Researcher: The target is the acid stress protein IbaG from Chlamydiota: MSIILEIKKTLKCALPDSEIYILDPRNDQTHLEAIVISPLFINLSLVKQHRIVMQPLNEHFKEGLHALALKTYTPDEWKKRQKDGD

The starting nanobody, numbered sequentially, is: QVQLVESGGALVQPGGSLRLSCAASGFTDDILAMRWYRQAPGKEREWVAGMYRVHGPTSYEDSVKGRFTISRDDARNTVYLQMNSLKPEDTAVYYCNVFSYVQYWGQGTQVTVSS

Predicted complex (target, then binder):
Amino acid sequence: MSIILEIKKTLKCALPDSEIYILDPRNDQTHLEAIVISPLFINLSLVKQHRIVMQPLNEHFKEGLHALALKTYTPDEWKKRQKDGD
Amino acid sequence: QVQLVESGGALVQPGGSLRLSCAASGFTDDILAMRWYRQAPGKEREWVAGMYRVHGPTSYEDSVKGRFTISRDDARNTVYLQMNSLKPEDTAVYYCNVFSYVQYWGQGTQVTVSS
């Protein structure tokens, strides 16, 4: 299983009601970008939001993942972004 | 020490109701979500319902919407799953799950819906 699929599986298991997008802009499977949308983030600081996502991935960082650029959104923030980004 | 204790599983007839409880204790970090999962024989464990912090929203898997209700007693740090209109396909071991940056699991409680 690719590291991208492993990361998606890990995050979906921890965050079952979330939308998860994993991007590999360098096509190197080691410098990834993630967008995670979750109701868990409502009224939660960005630091805690990022901790929620990064903590399940600790083993992946030990095993070859070098960098993950992370963006987190609540469902309402994501809906607003899609309207504005049109 | 983190401890999750489920109770309330039983044998019931189709159309019946049950209320599951999960008492959570020993947490030293934020409790971000309290959830219910279930696992039927020979199947993967599946998410059923979740509640996000004391004042956060609730959500449900499609097949239980309108029949199951998750609720919480804040004073006792206990989450409930009220299950109405039970069907044979609801037969499973039901697991309490607490998310506090990592997942914590209870031992499970058996629900059997059979005529």
């Amino acid at each position: 299983m690719s590291i991208i699929l492993e990361i998606k599986k890990t995050l979906k298991c921890a965050l079952p009601d979330s939308e998860i997008y994993i991007l590999d802009p360098r096509n190197d499977q080691t410098h990834l970008e993630a967008i995670v949308i979750s109701p868990l983030f409502i009224n939660l600081s960005l630091v805690k939001q990022h901790r929620i996502v990064m903590q399940p991935l600790n083993e992946h960082f030990k095993e070859g993942l070098h960098a993950l650029a992370l963006k987190t959104y609540t469902p309402d923030e994501w809906k607003k972004r899609q309207k504005d980004g049109d | 020490q983190v401890q999750l204790v489920e109770s309330g599983g039983a044998l019931v007839q189709p159309g019946g109701s049950l209320r599951l409880s999960c008492a959570a204790s020993g947490f030293t970090d934020d409790i971000l979500a309290m959830r219910w999962y279930r696992q039927a024989p020979g199947k993967e464990r599946e998410w059923v319902a979740g509640m996000y912090r004391v004042h956060g929203p609730t959500s449900y898997e499609d097949s239980v919407k309108g029949r199951f209700t998750i609720s919480r007693d804040d004073a006792r740090n206990t989450v409930y799953l009220q299950m109405n209109s039970l069907k044979p396909e609801d037969t499973a071991v039901y697991y309490c799950n607490v998310f506090s940056y990592v997942q914590y699991w209870g031992q499970g409680t058996q629900v059997t819906v059979s005529s």

Modeller: All structures and binding effects here are predicted rather than measured, and could be mistaken.

Researcher: Tell me whether R35Q with V102G affects binding.

Modeller: It seems to: predicted binding weakens. In the starting binder, R35 in CDR1 hydrogen-bonds to the target's A14 backbone and rests against its P16, while V102 in CDR3 touches target Q55. Glutamine has less reach and glycine has no side chain, so either could cost contact. The variant has no reliable pose to show which.

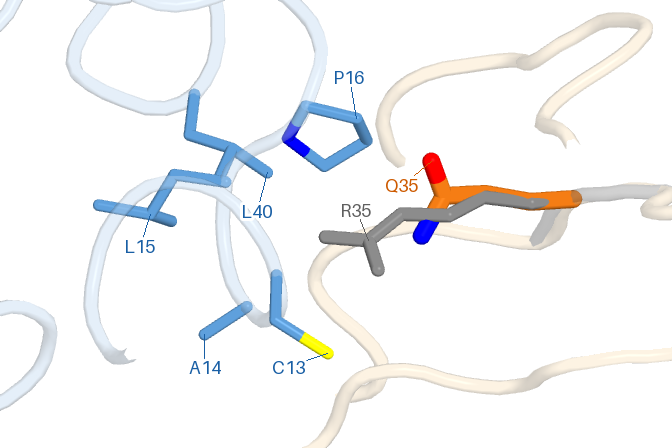
R35Q laid onto the earlier pose near target A14 and P16, with the old side chain gray, the new one orange and target residues blue. Only one of the repeated predictions is pictured each time, with dashes for its possible hydrogen bonds; the text goes by what most predictions agree on, which may be fewer bonds.

Researcher: Does the starting binder attach better after Y101V?

Modeller: No, it is predicted to attach less well. Y101 in CDR3 lies against R51 and I52 on a target helix. Valine keeps some hydrophobic character but probably cannot cover the same surface, and the model finds no convincing placement.

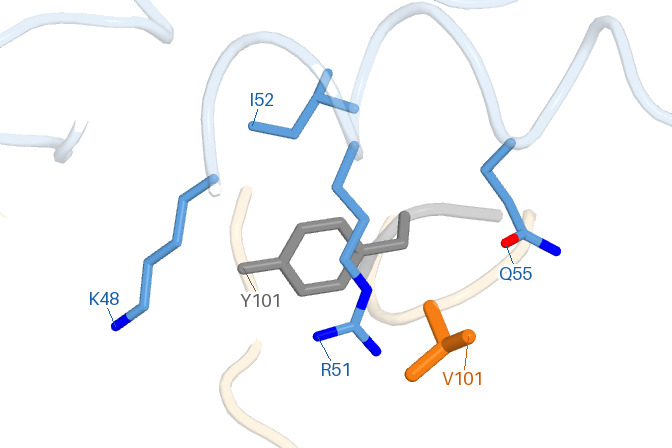
Y101V beside target R51 and I52.

Researcher: Is L32K with F99Y likely to strengthen binding?

Modeller: No, the prediction is weaker binding, with an uncertain pose. L32 in CDR1 contacts target L44 and I52, and F99 in CDR3 contacts target L15, L40 and I52. Bringing a charge and a hydroxyl to this greasy patch may be costly, though I cannot separate their effects.

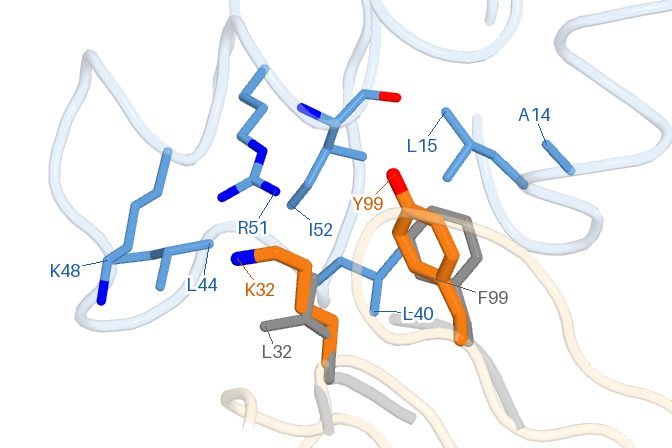
F99Y and L32K laid onto the earlier pose near target L40, L44 and I52.

Researcher: Does Y101S compromise recognition of the target?

Modeller: Yes, predicted recognition suffers. Serine offers a hydroxyl, but lacks the ring that meets target R51 and I52. No dependable pose emerges, which suggests a hydroxyl alone is not enough.

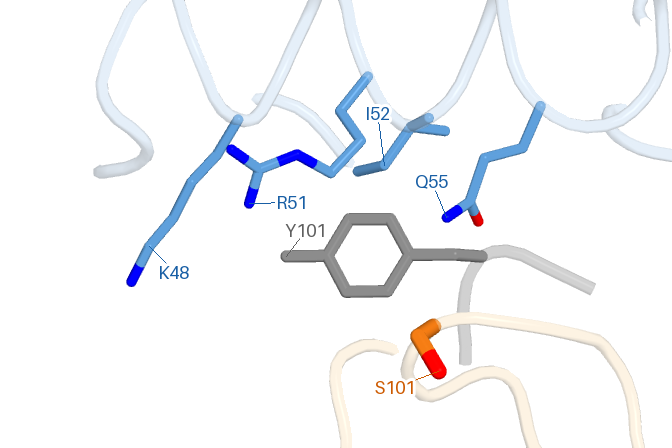
Y101S near target R51 and I52.

Researcher: Any binding benefit from Y101R?

Modeller: None, it is a predicted liability. Arginine is long, but would bring positive charge near the target's K48 and R51. Repulsion might add to the loss of the ring, although the pose is too uncertain to tell.

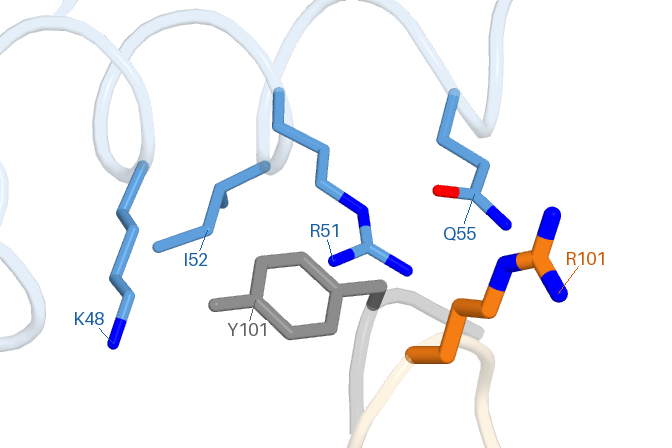
Y101R laid onto the earlier pose near target K48 and R51.

Researcher: Tell me whether Y52I with Y101D changes binding.

Modeller: It appears to weaken in the model. Y52 in CDR2 hydrogen-bonds to target D17 and packs against it and the target's P39 and L40. Isoleucine cannot make that side-chain bond, and aspartate removes the ring at binder position 101. The variant is not placed with confidence.

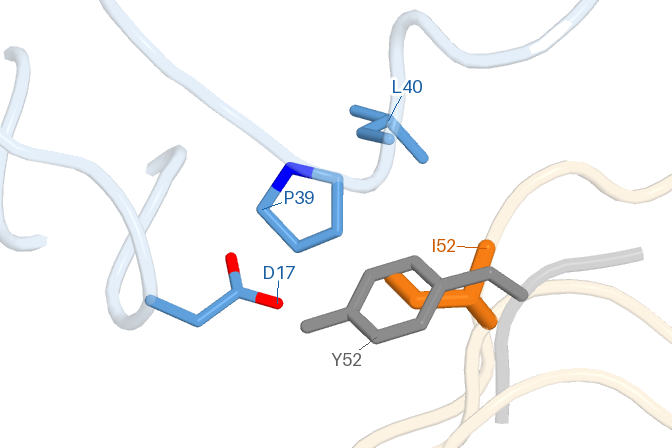
Y52I beside target D17, P39 and L40.

Researcher: Does the binder attach better with Y101D alone?

Modeller: No, computed attachment is poorer, again without a trustworthy pose. Aspartate could in principle pair with target R51, but it is short and ill suited to target I52. With either charge faring badly here, the tyrosine's packing seems to matter more.

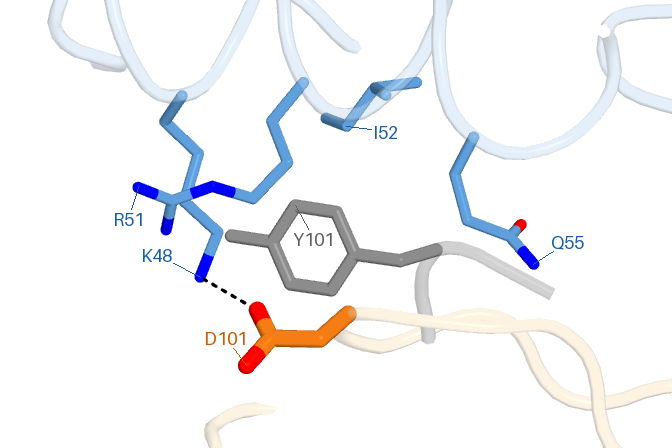
Y101D near target K48, R51 and I52.

Researcher: Are L32Y, Y52W and F99L together likely to strengthen binding?

Modeller: No, they are expected to weaken it. Larger rings could crowd target L44 and I52 at binder position 32, or target P39 and L40 at position 52. Leucine trims the side chain at position 99. Without a settled pose, I cannot blame any single mutation.

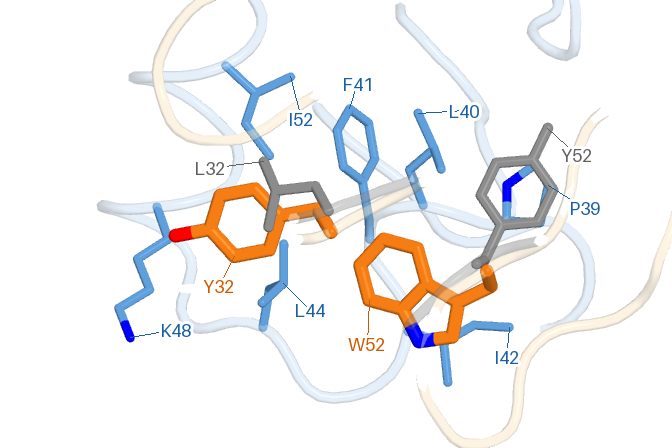
Y52W and L32Y near target P39, L40, L44 and I52.

Researcher: Does Y52M with Y101M compromise recognition?

Modeller: Yes, in the prediction it does. Methionine is hydrophobic, but replaces neither the hydroxyl that bonds to target D17 nor the flat face against target R51 and I52. The pose is unreliable, so the starting design remains the current lead.

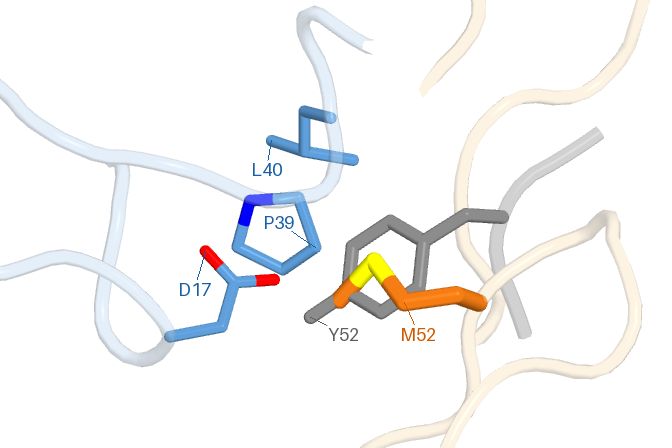
Y52M beside target D17, P39 and L40.

Researcher: Any binding benefit from F99M?

Modeller: Yes, a predicted benefit, and this becomes the current lead. M99 keeps contact with target L40 and I52 but leaves target L15. The binder's framework E44 gains a salt bridge to target K9, and its Y101 reaches target L44 and K48. In exchange, binder D30 loses its salt bridge to target K48, while binder L32 and R35 come off target I52 and P16, respectively. A flexible side chain may let the binder settle differently.

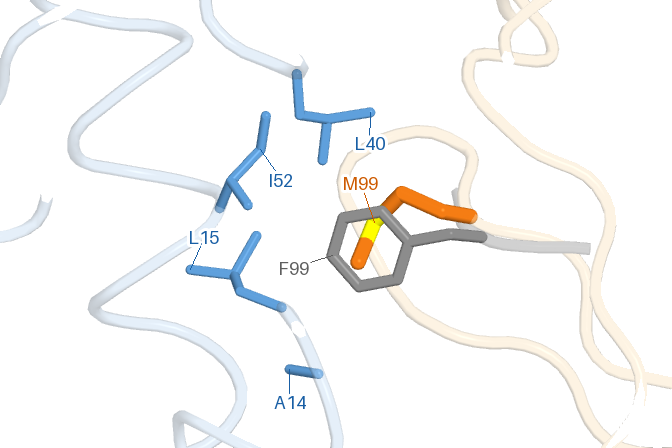
F99M among target L15, L40 and I52.

Researcher: Tell me whether R53L, M99F and V102T together affect the current lead's binding.

Modeller: They seem to: modelled binding weakens. In CDR2, L53 loses the arginine's hydrogen bond to the target's I42 backbone. The more polar T102 only grazes target Q55, where valine packs. F99 touches target L40 and I52 as methionine does. Binder D30 regains target K48, but binder Y101 leaves target L44, and no one mutation stands out as the cause.

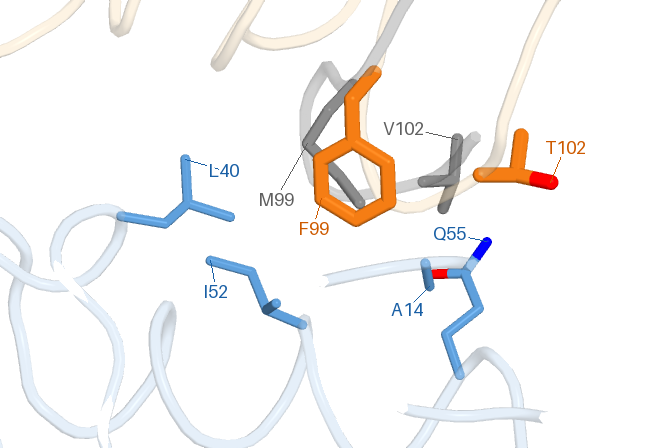
M99F and V102T near target L40, I52 and Q55.

Researcher: Does the binder attach better after R53L with S59T?

Modeller: Yes, it is predicted to, and both mutations enter the current lead. Neither new CDR2 residue holds a steady contact: the arginine's bond to target I42 goes, as does the serine's faint touch on target D17. Binder H55 now leans on target I42, while binder Y52 stops packing against target D17. The loop may be readjusting, but the contacts do not clearly explain the gain.

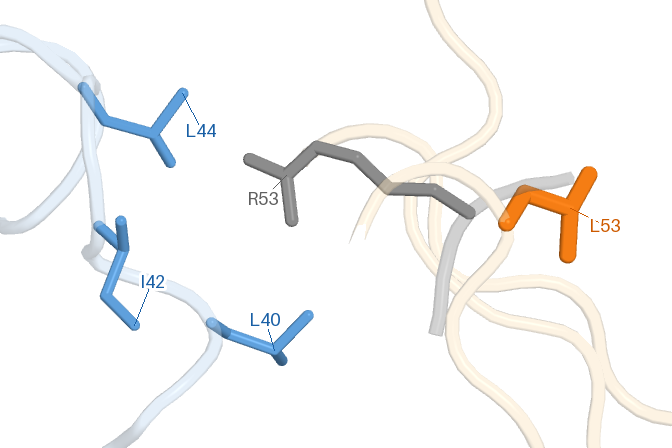
R53L near target L40, I42 and L44.

Researcher: Is R35Y with M99F likely to strengthen binding?

Modeller: No, the model suggests it weakens. Y35 preserves the hydrogen bond to the target's A14 backbone and adds packing on its P16, and F99 adds contact with target A14. The binder's D30, L32 and V54 gain target K48, I52 and L44, respectively. However, its Y37, E44 and Y101 lose target C13, K9 and L44. The trade is evidently unfavorable.

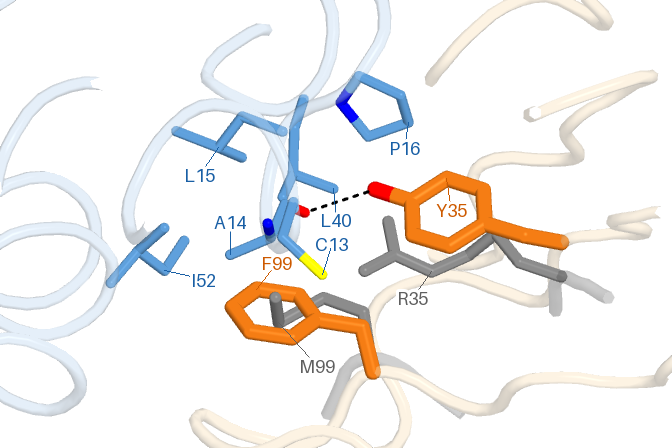
M99F and R35Y near target A14, P16, L40 and I52.

Researcher: Do R35Y, P57G and M99F together compromise recognition?

Modeller: No, predicted recognition improves, and all three join the current lead. Y35 and F99 make the same contacts as in the previous variant, which differs only by P57G, so that mutation tips the balance. Neither proline nor glycine at this CDR2 position steadily touches the target here, so I infer that backbone freedom helps the loop fit. This time binder Y101 does not lose target L44, though binder Y52 loses its hydrogen bond to target D17.

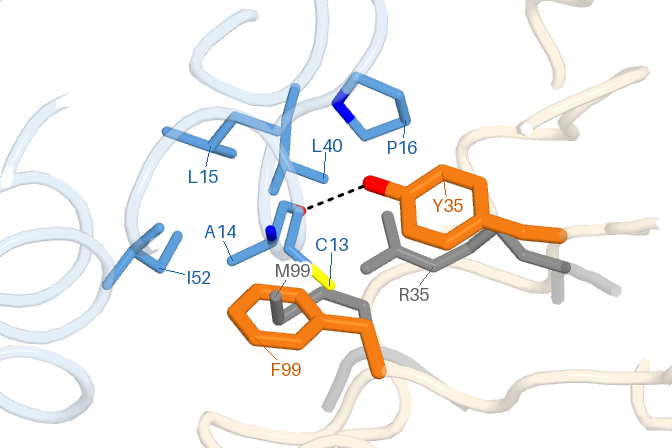
R35Y and M99F beside target A14, P16, L40 and I52.

Researcher: Any binding benefit from F99L on its own?

Modeller: Yes, a computed benefit, making this the current lead. Leucine merely brushes target A14, L40 and I52, which phenylalanine packs against. The gains lie elsewhere: binder V54 meets target N43, binder V102 meets target Q55, and binder Q103 hydrogen-bonds to the target's A14 backbone. Less bulk at position 99 may let the surrounding loops close in. The earlier variant containing F99L has a different background and other mutations.

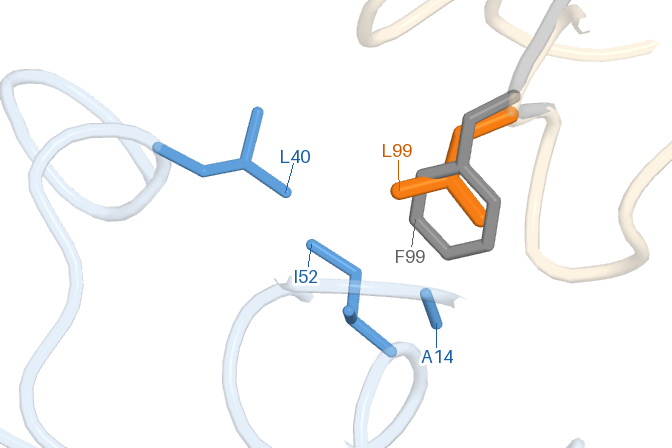
F99L near target A14, L40 and I52.

Researcher: Tell me whether H55Y affects binding.

Modeller: It seems to: predicted binding drops. H55 in CDR2 hydrogen-bonds to the target's P39 backbone and packs on its I42. Tyrosine touches both but loses the bond, probably because it has no ring nitrogen to act as donor. Binder Y101 gains target K48, while binder Y35 stops packing on target A14.

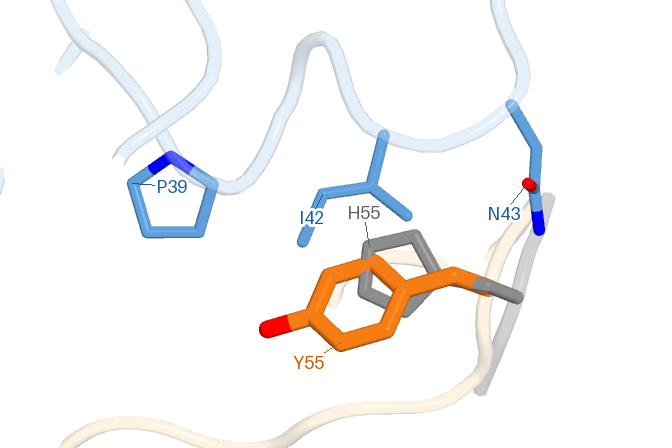
H55Y beside target P39 and I42.

Researcher: Does the current lead attach better after D30A, V54I and Y101W?

Modeller: No, it is expected to attach less well. Alanine removes the CDR1 salt bridge to target K48. I54 keeps target L44 but not N43, and W101 keeps target R51 and I52 while trading Q55 for K48. Binder D29 also loses its salt bridge to target R51, and framework W105 leaves target C13. Lost charge pairing is a plausible cause, though the mutations cannot be separated.

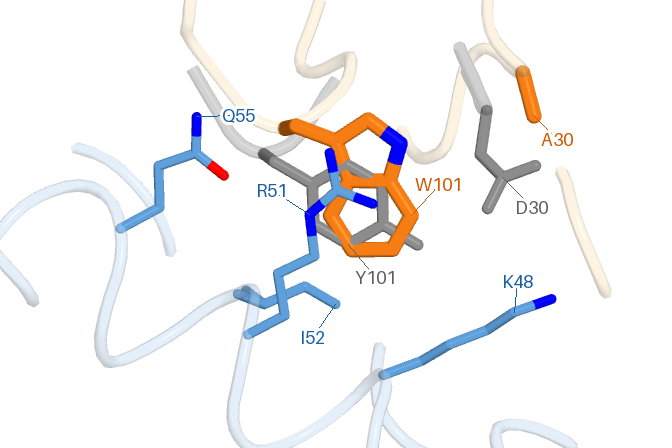
Y101W and D30A near target K48, R51, I52 and Q55.

Researcher: Is Y101Q likely to strengthen binding?

Modeller: No, the prediction is that it weakens it. Tyrosine spans target R51, I52 and Q55, whereas glutamine just skims Q55. The salt bridges from binder D29 and D30 vanish, along with binder Y35's packing on target A14. The ring may steady CDR1 against the helix as well as making its own contacts.

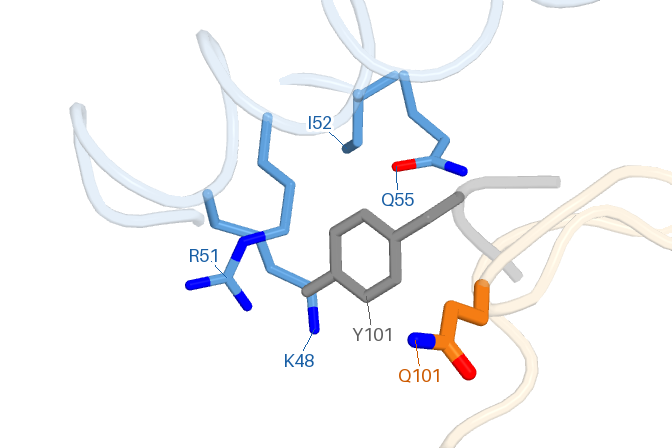
Y101Q near target R51, I52 and Q55.

Researcher: Which design comes out best overall?

Modeller: The one carrying R35Y, R53L, P57G, S59T and F99L. It is predicted to bind far better than the start, with a confidently modelled interface: QVQLVESGGALVQPGGSLRLSCAASGFTDDILAMYWYRQAPGKEREWVAGMYLVHGGTTYEDSVKGRFTISRDDARNTVYLQMNSLKPEDTAVYYCNVLSYVQYWGQGTQVTVSS

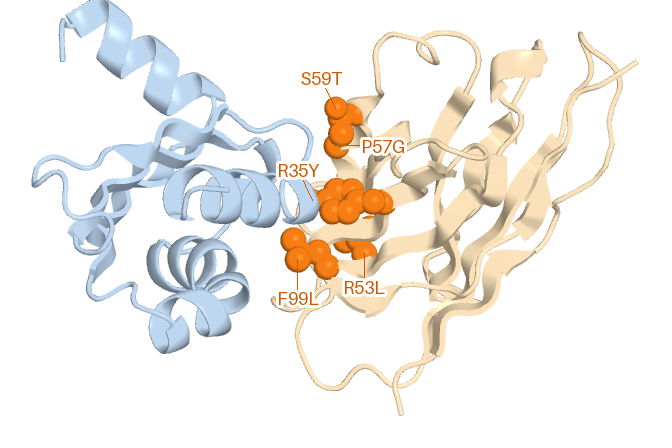
The final complex, with the target pale blue, the binder pale orange and side chains that differ from the start as orange spheres.

Researcher: What does this target want from a binder?

Modeller: Against the target's helix, the predictions favor acidic D29 and D30 facing its R51 and K48, hydrophobic L32 on its I52, and Y101 and V102 covering R51, I52 and Q55. Along target C13 to D17, they favor backbone hydrogen bonds from Y35, Y37 and Q103, packing from W47 and W105, and hydroxyls from Y52 and T59, both of which bond to D17 in the final model. Around target P39 to L44, they favor Y52's ring, the donor of H55 and a compact V54, with flexible glycine at binder position 57.

At binder position 99, leucine or methionine is preferred to phenylalanine when changed alone. The predictions argue against small, polar or charged replacements for Y101 and against tyrosine in place of H55. Less firmly, since these come from combined mutations, they discourage replacing L32 or Y52 or removing D30's charge.